The starting design was a helical minibinder of 75 residues, modelled against a bacterial phytanoyl-CoA dioxygenase. Every structure and binding effect we will discuss was computed rather than measured.

The target sequence: MSAVDAVAAALYRDGVLEHKQALGRVWAAELAADIDAAGAAAPYACAHGGVGGAQRGYAEIHPEVLRGFVALVDHPWVRAVSAAVLGPDYRIMAVGLDHRSSGSADQPWHRDCPSPRATRRERRLTSLAFDVACVDSAPDTGAFEVVPGSQWESGADFEHEMFPARSEYARYARLAVRPCPRAGDISARSPLAIHRATQNHSDHRARPALVLRMGAPGVGNDGRHAMAVTRTFWLSLPPRVRRHMACPIVGALVPPAHGMAGAPGSMA

The starting binder: MLDKEKVLKKLLKLLNIDPKDKEMREKLEKAIEMFQQGAATDELVKYLKDEGFDEDDIVLILSYLYYKKDYDMGE

Predicted complex (target, then binder):
Amino acid sequence: MSAVDAVAAALYRDGVLEHKQALGRVWAAELAADIDAAGAAAPYACAHGGVGGAQRGYAEIHPEVLRGFVALVDHPWVRAVSAAVLGPDYRIMAVGLDHRSSGSADQPWHRDCPSPRATRRERRLTSLAFDVACVDSAPDTGAFEVVPGSQWESGADFEHEMFPARSEYARYARLAVRPCPRAGDISARSPLAIHRATQNHSDHRARPALVLRMGAPGVGNDGRHAMAVTRTFWLSLPPRVRRHMACPIVGALVPPAHGMAGAPGSMA
Amino acid sequence: MLDKEKVLKKLLKLLNIDPKDKEMREKLEKAIEMFQQGAATDELVKYLKDEGFDEDDIVLILSYLYYKKDYDMGE
Repeated sequence: MSAVDAVAAALYRDGVLEHKQALGRVWAAELAADIDAAGAAAPYACAHGGVGGAQRGYAEIHPEVLRGFVALVDHPWVRAVSAAVLGPDYRIMAVGLDHRSSGSADQPWHRDCPSPRATRRERRLTSLAFDVACVDSAPDTGAFEVVPGSQWESGADFEHEMFPARSEYARYARLAVRPCPRAGDISARSPLAIHRATQNHSDHRARPALVLRMGAPGVGNDGRHAMAVTRTFWLSLPPRVRRHMACPIVGALVPPAHGMAGAPGSMA
Repeated sequence: MLDKEKVLKKLLKLLNIDPKDKEMREKLEKAIEMFQQGAATDELVKYLKDEGFDEDDIVLILSYLYYKKDYDMGE
């Protein structure tokens, strides 16, 4: 079995796979700075998981604002995982930032989108999310939890929806893993794996992360993402990156509309 | 606009609440109405806490309401 086939098998089995130290700490620090700048320019209005004034936001952004975008999407592991699971013509659909300020609350257990027909009928994964750690994560800084194998969960409580019932929460808490990545680690996951970010109990530390979303060609993602590129940026991309970009080319970037950030699948 | 009866039925199921519990149904119906009328998130949280919902319930209720609002408005 090739290393590529082993990666696909692990994602089909577990729904999550880690690559430690995929990118360096200097790159991660630059990414964190670009995320902070993007967030300041377009303050979060995301309502998902926003309880009691807790400062947590997810927002799609344009890749041009990220100096490290090409290094991420052209990373050999990111390319190999995407091709193995989604096929050689996988599409780069979106990048988003996920920011957890001190005092943010637990998310509910969820998946990022309803389970698509290809998954329900053919047991086929049609999309991937790559969570990129910009800082070292600790258990008390809004650590990510994920339930291995849960990308296949179905039943009445998942009638093509994102939120499992409260009756499942004790089981998820018992089965979940908490990776606590270091800056520059990348986690590949199915958006269908049941997961949540936990409360950030820290005094003042934020937990910025980038979410890169990939899709198989021809499956249900069109028009749901706000990512766009300028012609100059598009022409600057290496051809092997450019061929995977699935976004409009525009004359001028308009900040994505964050007030209604609730296209299905926009919840991290 | 949210379909209040459909949303209520789903919330009762998600929260594992007996659908015959009239008091709980009325509390959730009011929360849905407040949300539809544009109540601020802090106001909804305060209402739900005052009515005895725990933090996990509140997070799930609000996350579901915002998801359905965004999905139904889908533009």

Helix 4 of the binder lay across the target's loops, with Leu60, Ser63, Tyr64 and Tyr67 gathered around target Phe163. The binder's Asp54, Asp56 and Asp57 formed salt bridges with target Arg166, while helix 1 offered lysines to target Glu159 and Glu161. A script then made edits, each time to the best design so far, which we will call the parent.

## Design 1

We begin with p.Tyr64Ile and p.Lys69Met, both in helix 4. Tyr64 rested against target Phe163, and Lys69 had no lasting partner. The model said this pair weakened the interface. It could not place the variant reliably, so there were no new contacts to explain the loss.

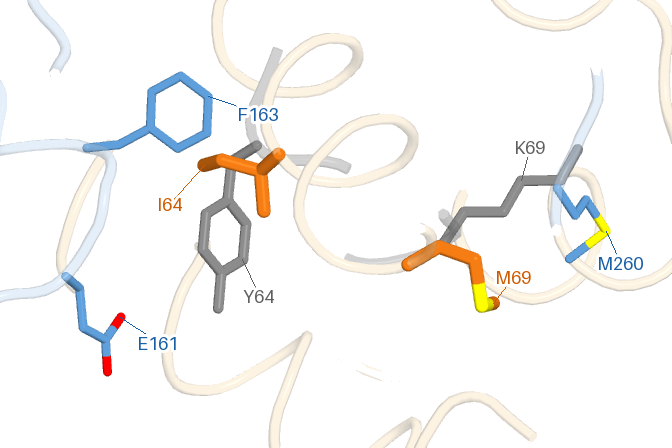
Edits p.Tyr64Ile and p.Lys69Met near target Glu161, Phe163 and Met260, with old side chains gray, new ones orange and target residues blue. The close-ups each come from a single predicted structure, whose polar contacts are dashed; a bond that most other predictions lack is treated as absent in the text.

## Design 2

Next came p.Val59Ala and p.Ser63Gly, a turn apart in helix 4. Val59 touched target Gln107 and Pro108, and Ser63 touched target Pro108 and Phe163. Under these edits, the interface was predicted to become much stronger, and this design became the parent.

Ala59 still met target Pro108, Gly63 only grazed the surface, and binder Asp56 gained contact with target Tyr169 and a salt bridge to target Arg196. Smaller residues probably let the helix settle more snugly, though neither edit was tested alone.

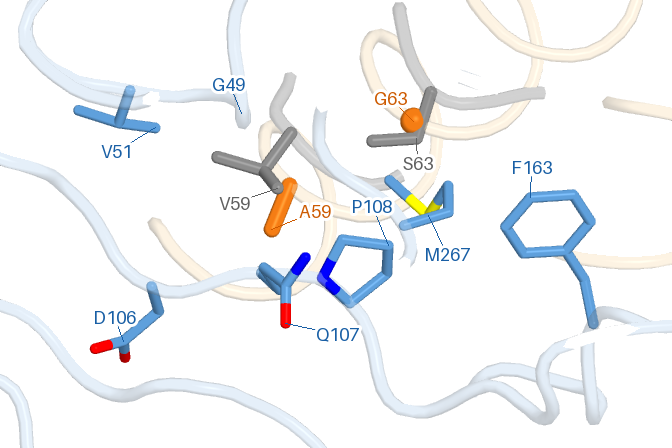
Edits p.Val59Ala and p.Ser63Gly near target Gln107, Pro108 and Phe163.

## Design 3

Farther along helix 4 were p.Tyr64Val and p.Met73Thr. The tyrosine lay against target Phe163, the methionine against target His258. The computed hold on the target was neither tighter nor looser, so the parent stayed. In a shifted pose, Val64 still reached target Phe163, while Thr73 had no stable contact. Apparently position 64 could manage without an aromatic ring.

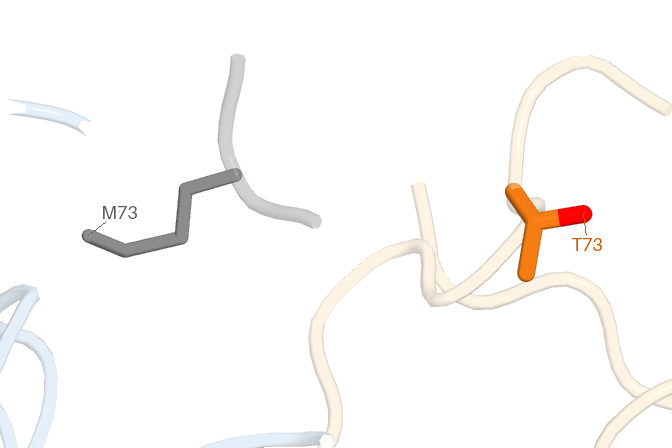
Edit p.Met73Thr, with the parent overlaid on the new pose and no target residue near enough to draw.

## Design 4

The edits p.Asp56Arg and p.Asp70Ile replaced two acids in helix 4. Asp56 bridged target Arg166 and Arg196, and Asp70 touched target Pro264. This variant was one to drop, predicted to bind far worse.

Both new side chains merely brushed the target, the pose moved, and binder Asp54 lost its bridge to target Arg166. A positive charge facing two arginines seems the likelier cause.

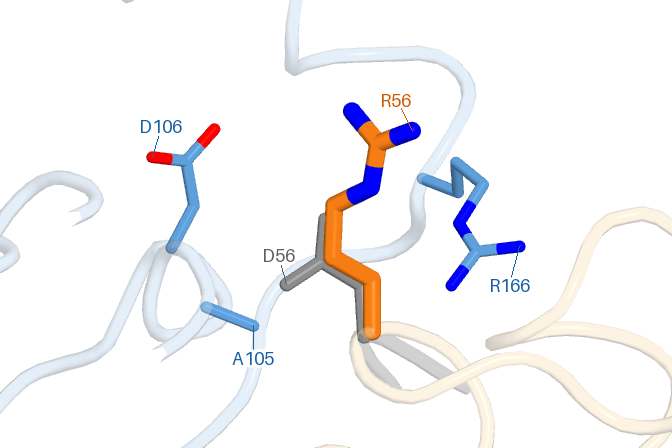
Edit p.Asp56Arg near target Ala105, Asp106 and Arg166, with the parent overlaid on the new pose.

## Design 5

Now consider p.Lys10Arg in helix 1 and p.Lys49Ala in helix 3. Lys10 paired with target Glu161, whereas Lys49 made no regular contact. With these edits, modelled binding appeared diminished, and they were set aside. Arg10 kept the salt bridge and added a hydrogen bond to the backbone of target Asp157, and Ala49 stayed uninvolved. The contacts did not explain this result.

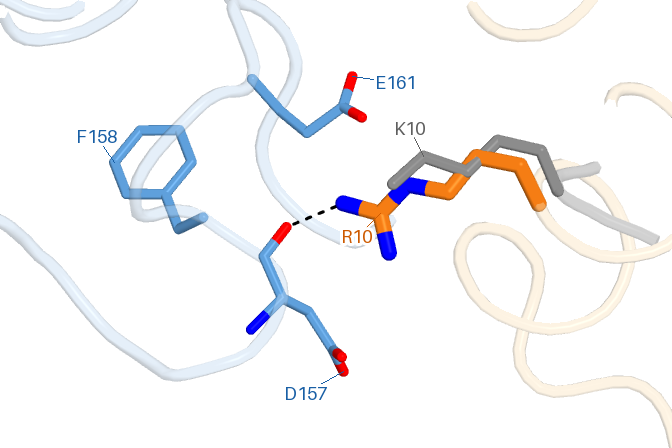
Edit p.Lys10Arg near target Asp157, Phe158 and Glu161.

## Design 6

This design combined p.Leu14Val and p.Met73Gln. Leu14, in helix 1, leaned on target Phe163 and shared a backbone hydrogen bond with target Arg166; Met73 touched target His258. The predicted verdict was a loss, and the parent remained.

The pose shifted and Gln73 found no partner. Val14 kept the hydrogen bond but lost target Phe163, perhaps because a side chain branching so near the backbone lacks leucine's reach.

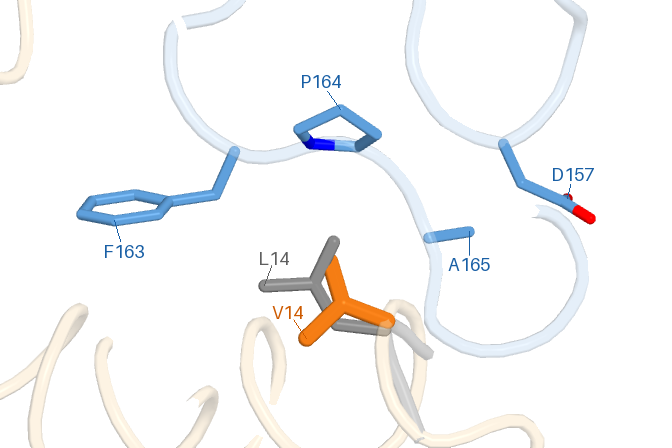
Edit p.Leu14Val near target Phe163, Pro164 and Ala165.

## Design 7

Back in helix 4 came p.Ala59Leu and p.Tyr66His. Ala59 sat against target Pro108, and Tyr66 skimmed target His48. According to the model, the edits greatly weakened the interface, so neither was kept.

Leu59 still touched target Pro108 and His66 was disengaged, but the pose changed and binder Asp56 lost its bridge to target Arg196. Bulk at position 59 may have undone the fit gained in design 2.

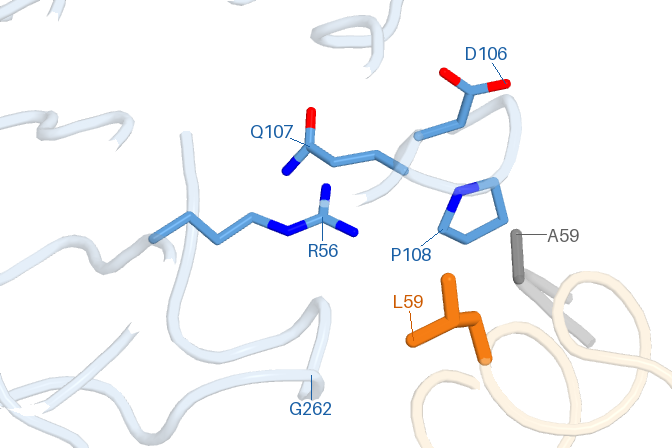
Edit p.Ala59Leu near target Asp106, Gln107 and Pro108.

## Design 8

The edits p.Lys13Arg and p.Leu14Ile changed neighbours in helix 1. In the parent, Lys13 touched target Asp157 and Leu14 touched target Phe163. Under this pair, the interface was expected to become far weaker, and the parent stood.

Arg13 gained salt bridges to target Asp157 and Glu159. However, Ile14 lost target Phe163, as valine had, and binder Asp56 let go of target Arg166 and Tyr169. The new bridges probably could not repay those central losses.

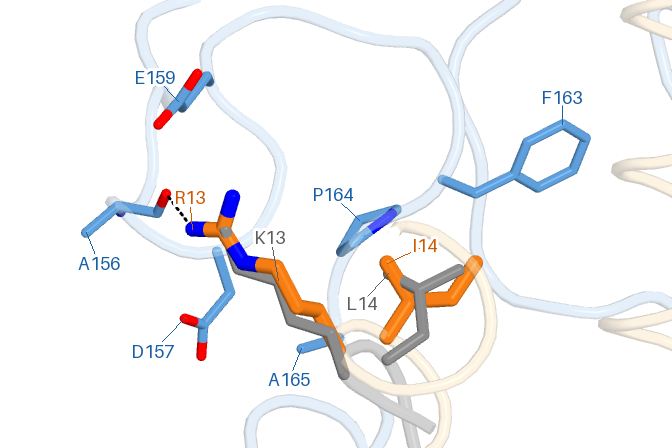
Edits p.Lys13Arg and p.Leu14Ile near target Asp157, Glu159 and Phe163.

## Design 9

Then came p.Ile58Trp and p.Ala59Asn in helix 4. Ile58 had no settled contact, while Ala59 met target Pro108. The predicted effect was a looser hold, and the edits were discarded.

Trp58 stayed out of the interface. Asn59 hydrogen-bonded to the backbone of target Asp106, but salt bridges to target Glu161 and Arg196 disappeared. Again, a larger residue at 59 seemed to keep binder Asp56 from one of its partners.

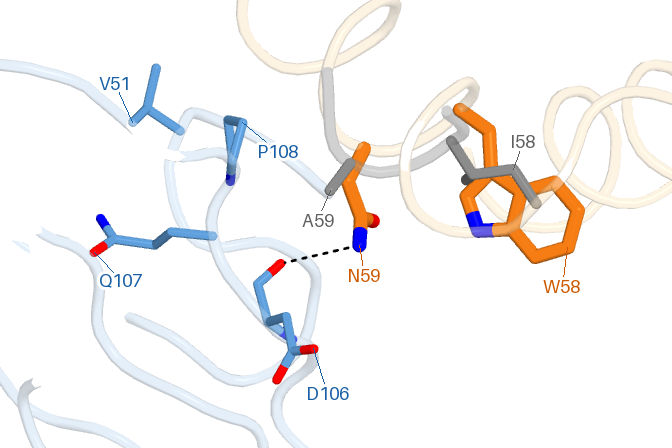
Edits p.Ile58Trp and p.Ala59Asn near target Val51, Asp106 and Pro108.

## Design 10

Here the edits were p.Tyr66Gln and p.Asp70Phe, late in helix 4. Tyr66 lightly touched target His48, and Asp70 lay against target Pro264. The variant brought no real gain or loss in predicted binding, so the parent stayed. Gln66 grazed the target loop around Val51, and Phe70 grazed target Met260. Such light contacts suggest that neither side chain contributed much.

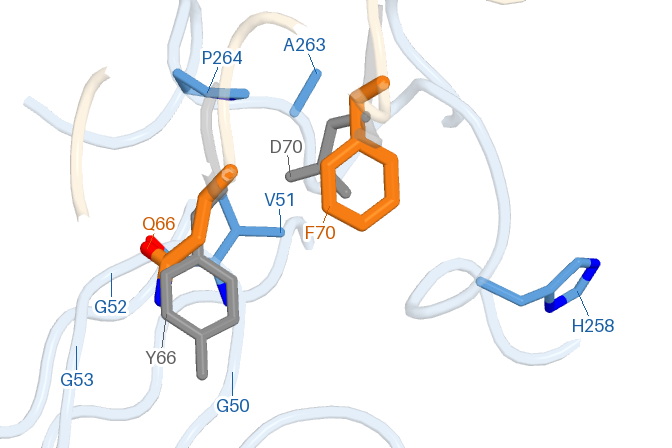
Edits p.Tyr66Gln and p.Asp70Phe near target Val51, His258 and Pro264.

## Design 11

The edits p.Leu14Glu and p.Leu60Thr replaced leucines in helices 1 and 4. Both touched target Phe163, and Leu60 also met target Pro108 and Arg166. In their presence, computed binding appeared sharply diminished, and the design was dropped. No trustworthy pose emerged. Plausibly, polar side chains made poor companions for the target's phenylalanine, though the two effects could not be separated.

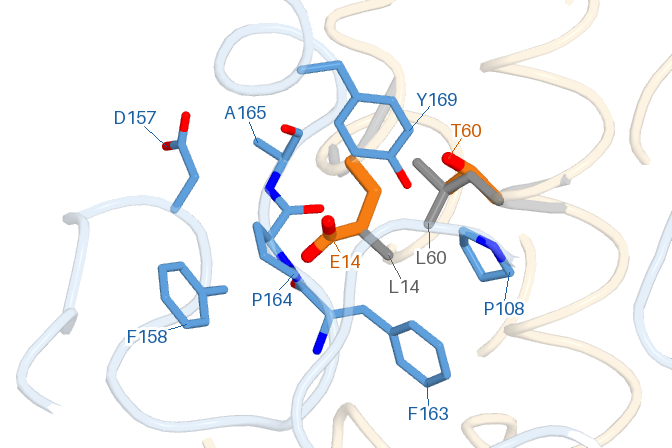
Edits p.Leu14Glu and p.Leu60Thr overlaid on the parent's pose, near target Pro108, Phe163 and Tyr169.

## Design 12

Next were p.Lys10Met in helix 1 and p.Tyr71Lys in helix 4. Lys10 bridged to target Glu161, and Tyr71 rested on target Ala263 and Pro264. The model's verdict was a gain, making this the new parent.

Met10 nestled against target His160, while Lys71 took over the bridge to target Glu161 and still touched Pro264. The pose shifted, and binder Leu60 reached target Tyr169. The edits may have cooperated, one adding nonpolar contact while the other preserved the charge pair.

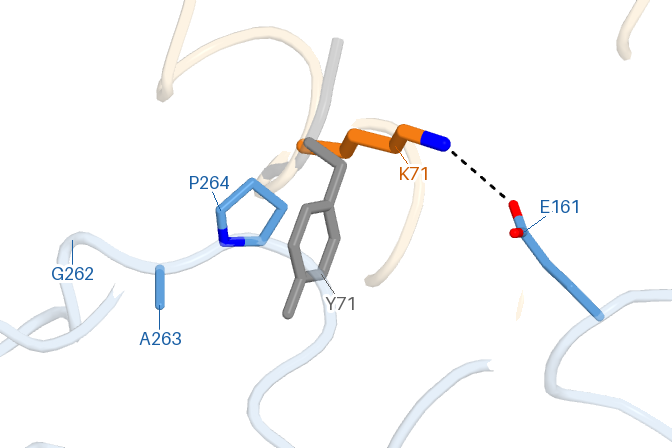
Edit p.Tyr71Lys near target Glu161, Ala263 and Pro264.

## Design 13

This design paired p.Thr41Ala with p.Asp56Trp. Thr41, in helix 3, touched target Gly53, and Asp56 engaged target Arg166, Tyr169 and Arg196. The model said the pair severely weakened the interface, and the parent was retained. The variant's placement was too uncertain to read contacts from. As in design 4, losing the acid at 56 was the likelier problem, since tryptophan is bulky and cannot form salt bridges.

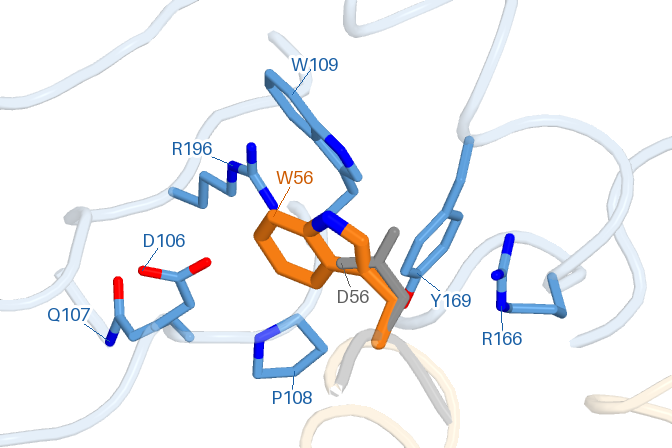
Edit p.Asp56Trp overlaid on the parent's pose, near target Arg166, Tyr169 and Arg196.

## Design 14

Now take p.Glu55Lys and p.Asp70Ser, both in helix 4. Glu55 sat near target Asp106, another acid, and Asp70 had no persistent contact in this parent. Under these edits, the interface was predicted to become stronger, and both were carried forward.

Lys55 formed a salt bridge with target Asp106, while Ser70 just brushed target Gly262. Turning repulsion into attraction is a plausible explanation, although the serine may also have helped.

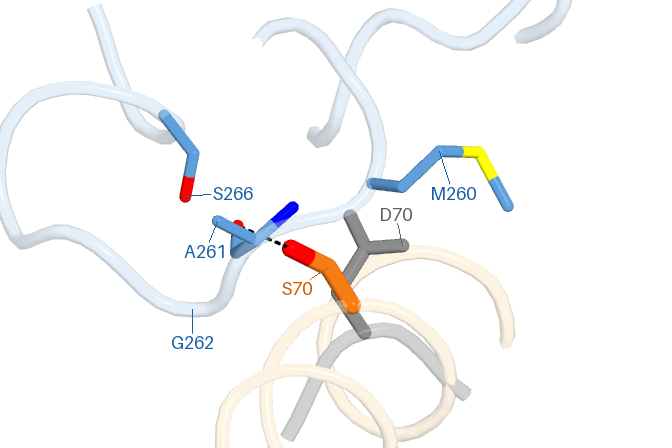
Edit p.Asp70Ser near target Met260, Ala261 and Gly262.

## Design 15

The edits here were p.Met24Gln in helix 2 and p.Met73Ala in helix 4. Met24 had no regular partner, and Met73 now lay against target Met260. The predicted hold was about as tight as before, so the parent stayed. Neither new residue engaged the target, suggesting that the contact at 73 was dispensable.

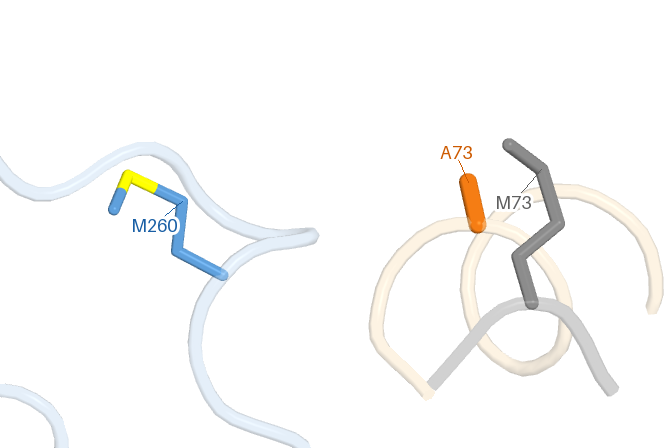
Edit p.Met73Ala near target Met260.

## What the predictions favored

The best overall was design 14, carrying p.Lys10Met, p.Glu55Lys, p.Val59Ala, p.Ser63Gly, p.Asp70Ser and p.Tyr71Lys. It was predicted to bind far better than the start, with a confidently modelled interface.

Its sequence: MLDKEKVLKMLLKLLNIDPKDKEMREKLEKAIEMFQQGAATDELVKYLKDEGFDKDDIALILGYLYYKKSKDMGE

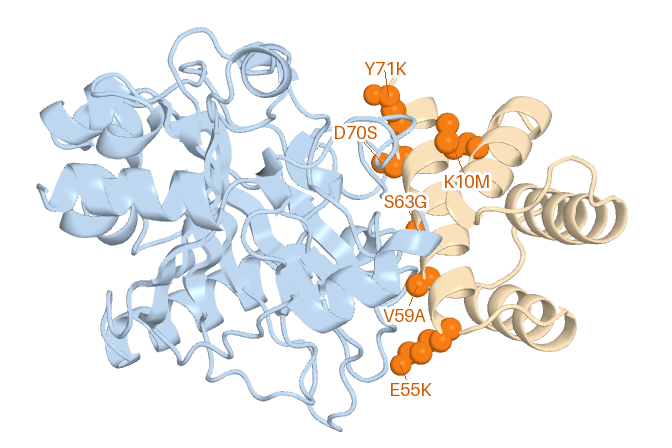
The final complex, with the target pale blue, the binder pale orange and side chains that differ from the start as orange spheres.

So what did this target want? Because edits came in pairs, each lesson is an inference. The predictions favored an acidic cluster at binder positions 54, 56 and 57 around target Arg166, with Asp56 also reaching target Arg196. They favored leucines at binder positions 14 and 60 against target Phe163, flanked by the binder's Tyr64 and Tyr67, and very small residues at 59 and 63 facing target Pro108.

Around that core, they favored lysines at binder positions 55 and 71, opposite target Asp106 and Glu161, and methionine at 10 against target His160. Binder positions 66, 70 and 73 looked more forgiving. The predictions argued against replacing the acid at 56, enlarging 59, or trading either leucine for a polar or beta-branched residue, even when new contacts appeared elsewhere.